# Exploring mutations in a nanobody against a DUF3969 family protein

The target was a DUF3969 family protein from Enterobacterales.

Target sequence: MKNDMSVIVSMLCKKTPKVMNLIQESLDIFIALRCSSVEEIMNDKTLLDDLNRYVNETLYDEMDLEYGSVIIKIVSNK

Starting nanobody, numbered sequentially along the chain: QVQLQESGGGLVQPGGSLRLSCAASGFGVDFFGMSWVRQAPGEGREWVSYIERFNGDTYYADSVKGRFTIARDNVKNTLYLLMDSLKSDDTAVYYCARGSFRNRNPTDLGSYKVWGQGTQVTVSS

Folding the sequences together gives this model.
Amino acid sequence: MKNDMSVIVSMLCKKTPKVMNLIQESLDIFIALRCSSVEEIMNDKTLLDDLNRYVNETLYDEMDLEYGSVIIKIVSNK
Amino acid sequence: QVQLQESGGGLVQPGGSLRLSCAASGFGVDFFGMSWVRQAPGEGREWVSYIERFNGDTYYADSVKGRFTIARDNVKNTLYLLMDSLKSDDTAVYYCARGSFRNRNPTDLGSYKVWGQGTQVTVSS
Repeated sequence: MKNDMSVIVSMLCKKTPKVMNLIQESLDIFIALRCSSVEEIMNDKTLLDDLNRYVNETLYDEMDLEYGSVIIKIVSNK
Repeated sequence: QVQLQESGGGLVQPGGSLRLSCAASGFGVDFFGMSWVRQAPGEGREWVSYIERFNGDTYYADSVKGRFTIARDNVKNTLYLLMDSLKSDDTAVYYCARGSFRNRNPTDLGSYKVWGQGTQVTVSS
């Protein structure tokens, strides 16, 4: 049973399937290659900042969405 | 304000060495694959070297293998090209370029969207 943490994505851009899919892909890549778990990111502000930069730069690169169009937070479910 | 700015070019004798730098701003230098690309006078652009995002795997054009080394420093957010055993054929303007999220062929120069302004390397006796 999964518990404890949620990844919250706040968007200031239109929620299209292409944008949502790209956000998920960039999240998955960052988690897989730059850190070891979502928990690591919650405990390290620098990693959270890097994750947000990575996702937003990916959206800019692929969709021309301005930096800050997406804000990612990780929160405890408890 | 994604930017790339090259530096470190200059005049050098054959057999000499140079280190080029490419300062990245607006993104982490390891977030995307990065290339060095050069353009000799009167010629098209020629891909030189590539470093993969995150894992840092490196690739080189046959013309520079064994002589050039691509590297990056994530703290300084800077890409480097260490050039040894320089030849007159290496004379060119050298550009750094950032790949896209989906770029799968580093030698496809049309797929790079972010370019620096270039730095001149001149190898002459």

All structures and effects on binding described here were computed predictions, not measurements.

## 1. Ser100 to His

Changing the binder's Ser100 to His, in CDR3, gave a mutant that underperformed the starting design in silico. Serine had only grazed target Asp61 and Glu62, and with histidine the binder could not be placed reliably. The larger ring may have been hard to accommodate, although the sparse contacts left the cause open.

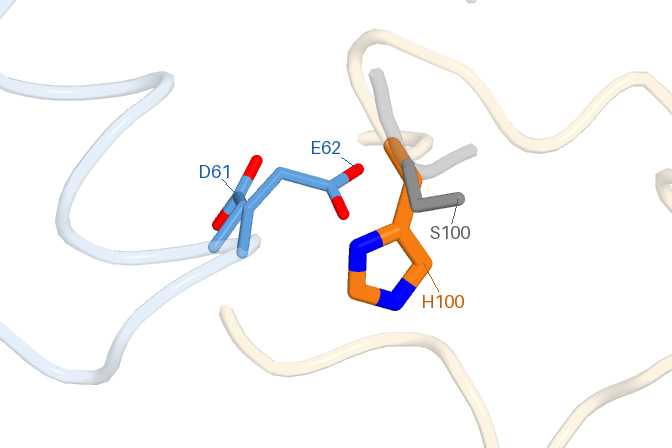
Ser100 to His, with the old side chain in gray, the new one in orange, and target Asp61 and Glu62 in blue. In every panel, a dashed line is a polar contact in that particular model; the text follows the consensus of the predictions, so the two can differ.

## 2. Phe31 to Leu

With Phe31 to Leu in CDR1, the modelled interface deteriorated. Phenylalanine had rested against target Asp50, Arg53 and Tyr54, whereas the mutant had no dependable binding arrangement. Leucine is also hydrophobic, so the size or flat face of the ring probably mattered.

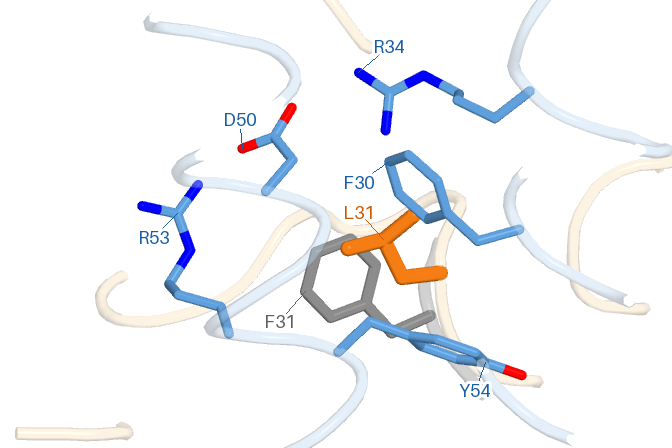
Phe31 to Leu beside target Phe30, Arg34, Asp50, Arg53 and Tyr54.

## 3. Phe31 to Pro and Arg53 to Met

A mutant combining Phe31 to Pro in CDR1 with Arg53 to Met in CDR2 underperformed in silico. Its position on the target was uncertain. Proline removed the ring that had met target Asp50, Arg53 and Tyr54, while methionine lacked the group that had hydrogen-bonded to target Tyr54. Either loss could have been responsible.

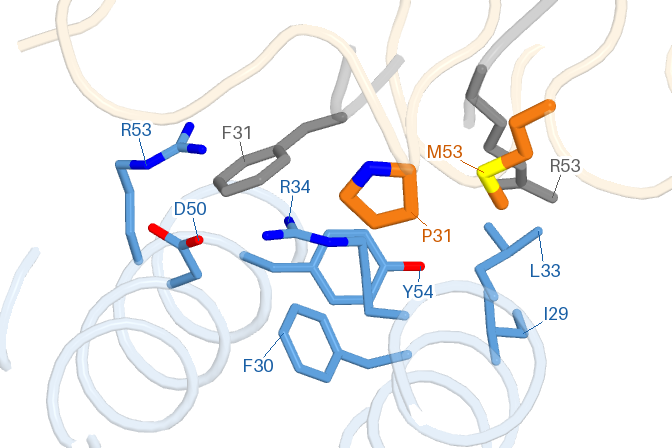
Binder Phe31 to Pro and Arg53 to Met, with target residues including Ile29, Asp50, Arg53 and Tyr54.

## 4. Phe101 to Leu

The CDR3 mutation Phe101 to Leu made the modelled interface deteriorate sharply. Phenylalanine had nestled among target Leu22, Glu25, Ser26, Ile29, Tyr54, Thr58 and Glu62, with a backbone hydrogen bond to Glu62. No convincing complex emerged with leucine, suggesting that a smaller, branched side chain could not fill this broad helical surface.

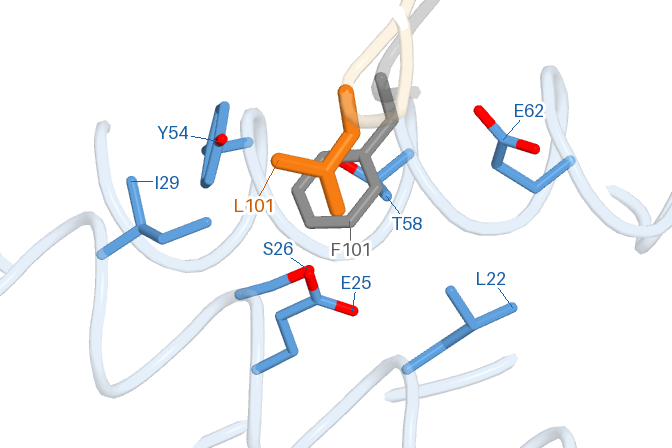
Phe101 to Leu among target Leu22, Glu25, Ser26, Ile29, Tyr54, Thr58 and Glu62.

## 5. Arg53 to Lys

Arg53 to Lys, in the binder's CDR2, underperformed in silico, leaving the starting design as the current lead. Arginine had hydrogen-bonded to target Tyr54, but the lysine mutant could not be positioned with confidence. Positive charge alone was apparently not what this site needed.

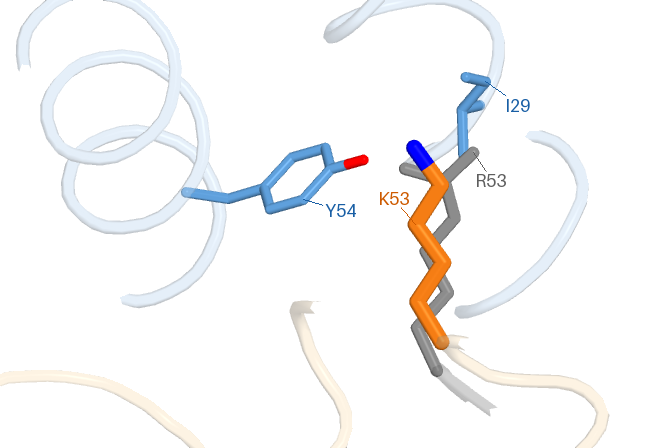
Binder Arg53 to Lys near target Ile29 and Tyr54.

## 6. Gly28 to Thr

With Gly28 to Thr in CDR1, the modelled interface improved greatly, and this mutant became the current lead. Glycine had made no lasting contact. Threonine hydrogen-bonded to target Arg53 and Glu57, and a backbone hydrogen bond to Glu57 also appeared. Its small hydroxyl group can both donate and accept hydrogen bonds, which plausibly suited these oppositely charged neighbors.

The gain came despite losses nearby: binder Asp30 gave up its salt bridge to target Arg34, and binder Phe31 and Phe32 eased away from target Asp50 and Glu57, respectively.

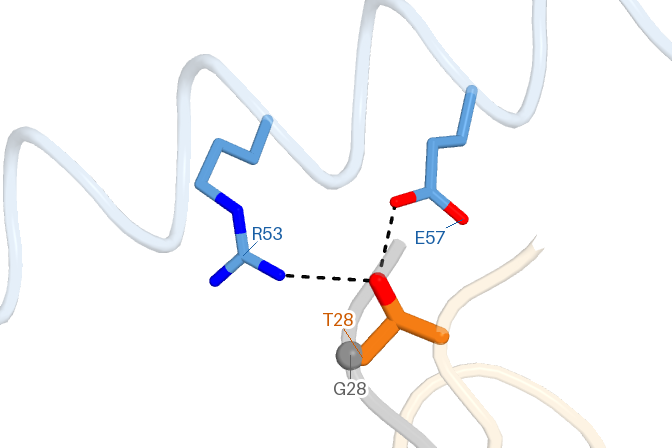
Gly28 to Thr beside target Arg53 and Glu57.

## 7. Phe32 to Trp

Adding Phe32 to Trp in CDR1 produced a mutant that outperformed the current lead in silico and replaced it. Phenylalanine had only brushed target Glu57 and Asp61. Tryptophan lay against Glu57, Thr58 and Asp61 and hydrogen-bonded to Glu57, while binder Phe31 regained its contact with target Asp50. A ring bearing an NH donor may have suited this acidic patch better than a purely hydrocarbon one.

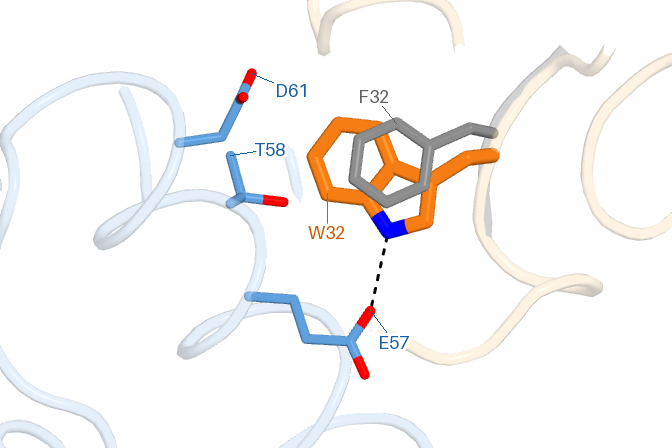
Phe32 to Trp with target Glu57, Thr58 and Asp61.

## 8. Phe27 to Arg

After Phe27 to Arg in CDR1, the modelled interface deteriorated, so the mutation was dropped. Phenylalanine had scarcely reached target Glu57, whereas arginine leaned on Glu57 and Tyr60 and formed a salt bridge with Asp61. Binder Asp30 also recovered its bridge to target Arg34, but binder Trp32 lost its packing against Asp61. Competition for Asp61 was possible, though the contacts did not clearly explain the result.

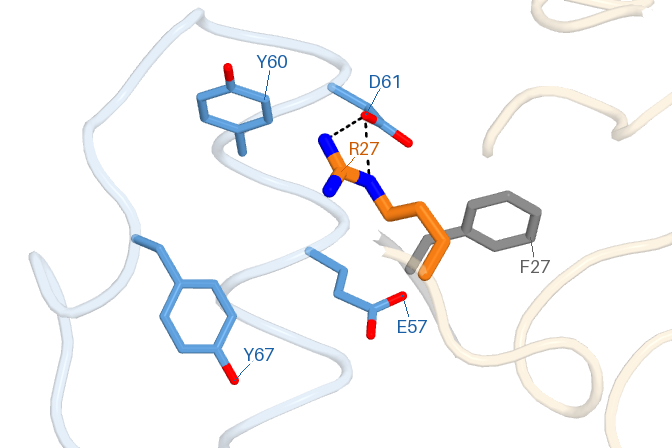
Phe27 to Arg near target Glu57, Tyr60, Asp61 and Tyr67.

## 9. Asp30 to Glu and Asn55 to Thr

Together, Asp30 to Glu in CDR1 and Asn55 to Thr in CDR2 improved the modelled interface, and both were carried into the current lead. Aspartate had lacked a stable partner, while glutamate, longer by a methylene group, lay against target Arg34 and formed a salt bridge with it. Binder position 55 only skimmed target Leu33 before and after. The added reach was a plausible explanation, but neither mutation was tested alone.

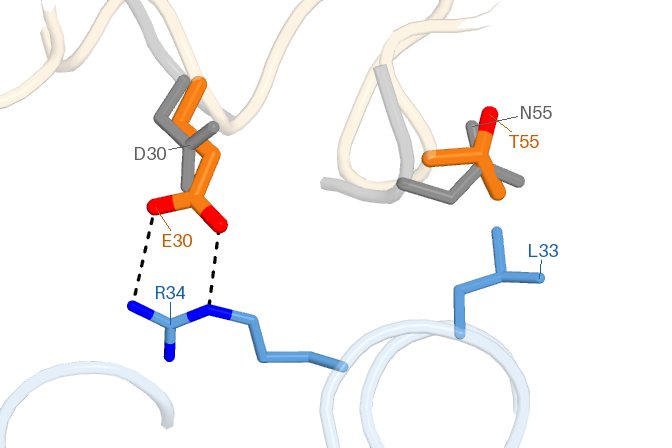
Asp30 to Glu and Asn55 to Thr, with target Leu33 and Arg34.

## 10. Phe54 to Ser and Arg102 to Gly

Pairing Phe54 to Ser in CDR2 with Arg102 to Gly in CDR3 gave a mutant that underperformed by a wide margin in silico. Phenylalanine had covered target Ile29, Phe30, Leu33, Arg34 and Tyr54, but serine hardly reached Ile29 and Leu33. Glycine exchanged arginine's salt bridges to target Glu25 and Glu62 for a backbone hydrogen bond to Glu62.

Binder Phe31 picked up target Phe30, Leu33 and Arg34, while binder Thr28 and Glu30 lost their bonds to target Glu57 and Arg34. Removing a hydrophobic ring may have unsettled the neighboring loop, though the mutations' effects could not be separated.

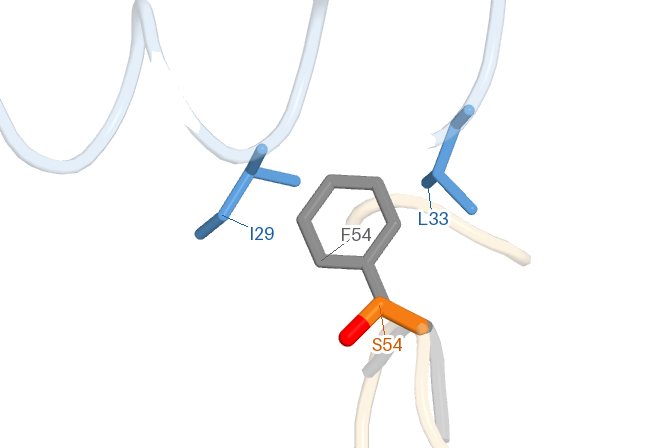
Phe54 to Ser near target Ile29 and Leu33, with the old binder superimposed on the new pose.

## 11. Arg102 to Phe

Arg102 to Phe in CDR3 left the modelled interface about as good as before and was not kept. Salt bridges to target Glu25 and Glu62 gave way to packing against Leu22 and Glu62. Nonpolar contact seemed able to compensate for the lost charge pairing.

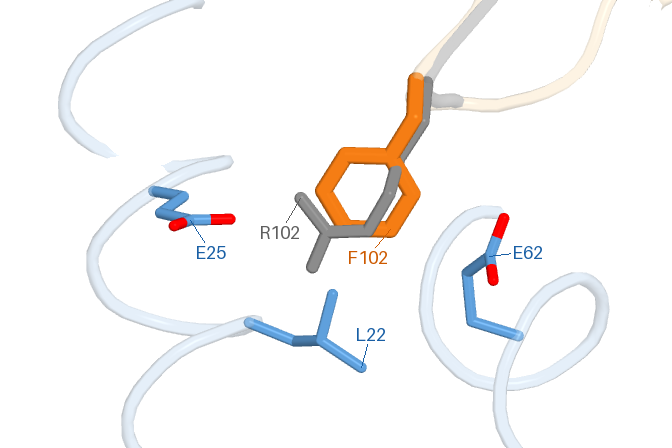
Arg102 to Phe beside target Leu22, Glu25 and Glu62.

## 12. Phe54 to Leu and Phe101 to Leu

When Phe54 to Leu in CDR2 accompanied Phe101 to Leu in CDR3, the modelled interface deteriorated severely. Binder Leu54 still met target Phe30, Leu33 and Tyr54 but lost Ile29 and Arg34. Binder Leu101 retained only target Thr58 from its former broad patch, and binder Lys113 lost its salt bridges to target Asp61 and Glu62. Since Phe101 to Leu had been very damaging alone, the cost of Leu54 remained unclear.

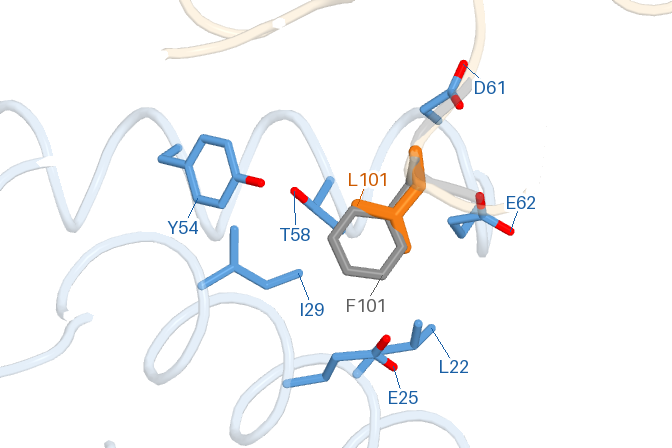
Phe101 to Leu among target residues including Leu22, Ile29, Thr58 and Glu62.

## 13. Glu30 to Asp and Phe31 to Tyr

The CDR1 mutant carrying Glu30 to Asp and Phe31 to Tyr greatly underperformed the current lead in silico. Shortening binder residue 30 removed its salt bridge to target Arg34. Tyrosine made hydrogen bonds to target Arg34 and Asp50 and a backbone one to Tyr54, but its packing moved from target Arg53 and Glu57 toward Phe30 and Arg34. Binder Thr28 also lost its hold on Glu57. The new bonds may have come at the expense of a better loop position, though tyrosine's share was not isolated.

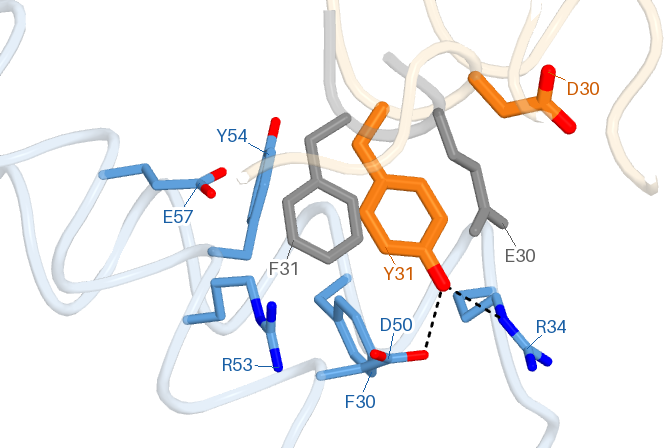
Phe31 to Tyr and Glu30 to Asp, with target Phe30, Arg34, Asp50, Arg53, Tyr54 and Glu57.

## 14. Phe54 to Arg and Thr55 to Phe

With Phe54 to Arg and Thr55 to Phe, both in CDR2, the modelled interface deteriorated greatly. Of the target patch beneath the old ring, arginine kept only Leu33, and binder Phe55 found no consistent partner. The binder shifted, bringing its Glu30 and Phe31 onto target Leu33 and breaking the bonds from its Thr28 and Glu30 to target Glu57 and Arg34. A positive side chain was probably ill suited to a largely hydrophobic patch bordered by Arg34, although Phe55 may have contributed.

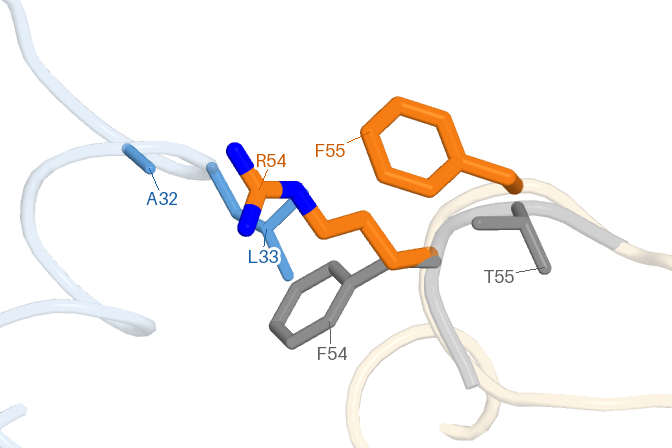
Phe54 to Arg and Thr55 to Phe near target Ala32 and Leu33, with the old binder overlaid on the new pose.

## 15. Arg53 to His

The CDR2 mutant Arg53 to His roughly matched the current lead in silico and was not adopted. Arginine had rested on target Ile29 and hydrogen-bonded to Tyr54, while histidine made only glancing contact with Ile29, Leu33 and Tyr54. That hydrogen bond therefore seemed dispensable here. The contacts did not explain why histidine was tolerated when lysine, in the starting design, was not.

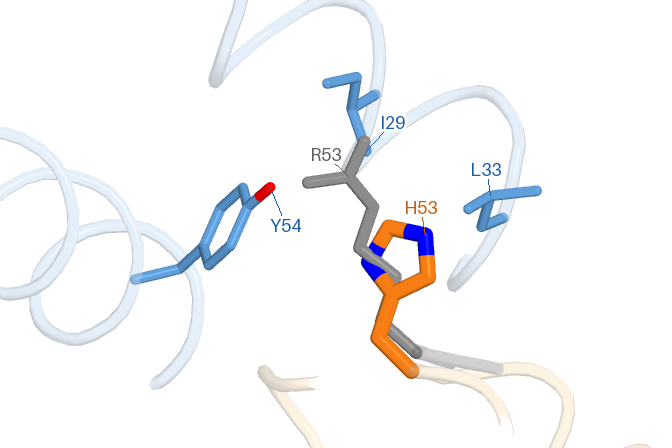
Binder Arg53 to His beside target Ile29, Leu33 and Tyr54.

## 16. Lys113 to Asp

Lys113 to Asp in CDR3 underperformed in silico. Lysine had formed salt bridges with target Asp61 and Glu62 and a hydrogen bond to the Asp61 backbone. Aspartate lost these and placed a negative charge near Asp61, making repulsion a likely cause.

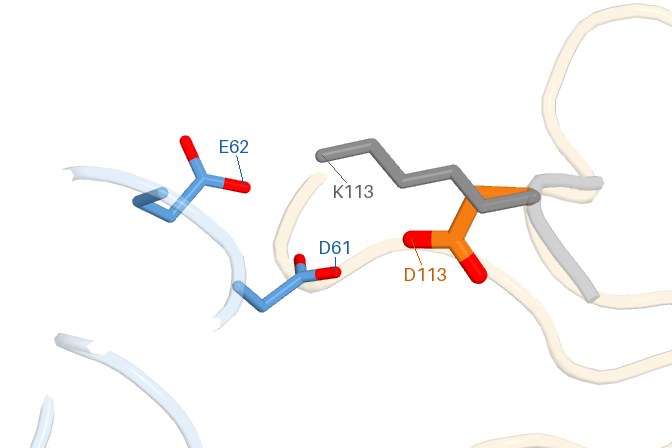
Lys113 to Asp near target Asp61 and Glu62.

## 17. Phe31 to Thr

Changing Phe31 to Thr in CDR1 caused a large deterioration in the modelled interface. The ring had lain against target Asp50, Arg53, Tyr54 and Glu57, and without it the prediction gave no trustworthy placement. As with leucine and proline, a smaller, nonaromatic side chain seemed unable to supply that packing.

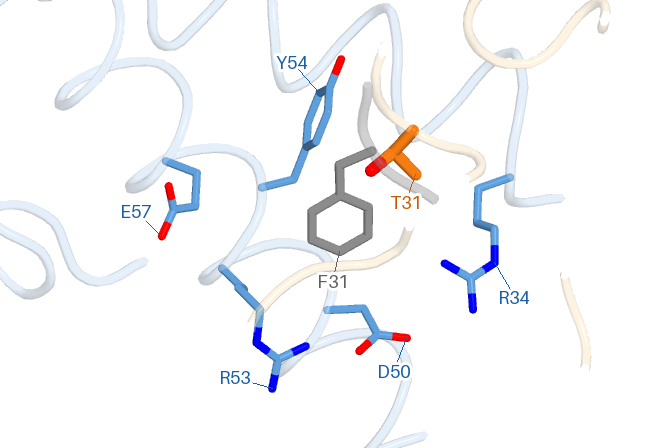
Phe31 to Thr with target Arg34, Asp50, Arg53, Tyr54 and Glu57.

## 18. Thr55 to Met and Lys113 to Gly

Combining Thr55 to Met in CDR2 with Lys113 to Gly in CDR3 made little difference in silico, so the current lead stayed. Methionine, like threonine, only grazed target Leu33, and glycine gave up lysine's contacts with target Asp61 and Glu62. Unless methionine masked a loss, the earlier Asp113 penalty probably owed more to repulsion than to missing salt bridges.

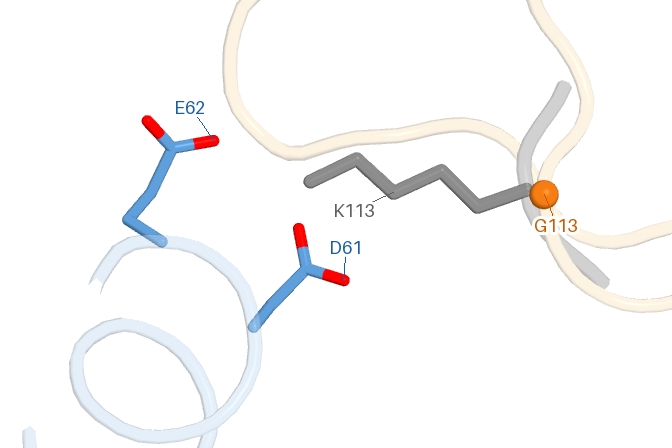
Lys113 to Gly beside target Asp61 and Glu62.

## 19. Trp32 to His

Trp32 to His in CDR1 performed about level with the current lead in silico and was not retained. Tryptophan's contacts with target Glu57, Thr58 and Asp61 dwindled to a faint touch on Asp61. Binder Phe31 also lost target Asp50, and binder Lys113 lost its salt bridges. Histidine shares tryptophan's ring NH, but the contacts did not explain why these losses cost so little.

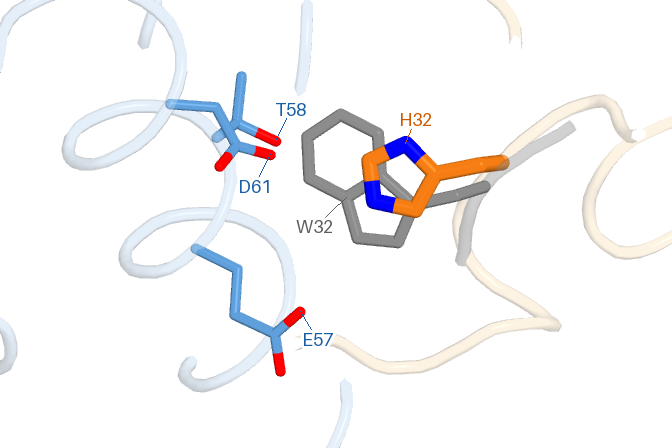
Trp32 to His near target Glu57, Thr58 and Asp61.

## The resulting design and the target's preferences

The best design was mutant 9, carrying Gly28 to Thr, Asp30 to Glu, Phe32 to Trp and Asn55 to Thr. It far outperformed the starting nanobody in silico, and its interface was predicted with confidence.

Final sequence: QVQLQESGGGLVQPGGSLRLSCAASGFTVEFWGMSWVRQAPGEGREWVSYIERFTGDTYYADSVKGRFTIARDNVKNTLYLLMDSLKSDDTAVYYCARGSFRNRNPTDLGSYKVWGQGTQVTVSS

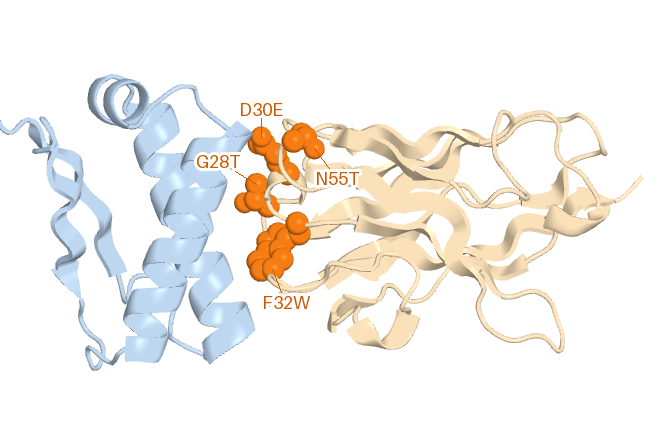
The whole final complex, with the target in pale blue, the binder in pale orange, and side chains that differ from the start as orange spheres.

The predictions favored an aromatic core against the target's helices. Binder Phe31 lay on target Asp50, Arg53, Tyr54 and Glu57, and binder Phe101 covered the surface around target Leu22, Ile29 and Thr58. Binder Phe54, over target Ile29, Phe30 and Leu33, also appeared important, although it was only changed in double mutants.

Around that core, they favored threonine at binder position 28 for hydrogen bonding to target Glu57, and tryptophan or histidine at position 32. Binder Glu30, which reached target Arg34, was favored in combination with Thr55. Binder Arg98, Arg102 and Lys113 paired with the target's acidic Glu25, Asp61 and Glu62, but Arg98 was never varied, and the others seemed negotiable: the binder tolerated Phe102, Gly113 alongside Met55, and also His53.

The predictions argued against shrinking the binder's core rings, against Arg27, Lys53 or His100 in the binder, and against a negative charge at position 113 beside target Asp61. Extra polar contacts did not guarantee a gain, and the favored designs added them while keeping the aromatic core in place.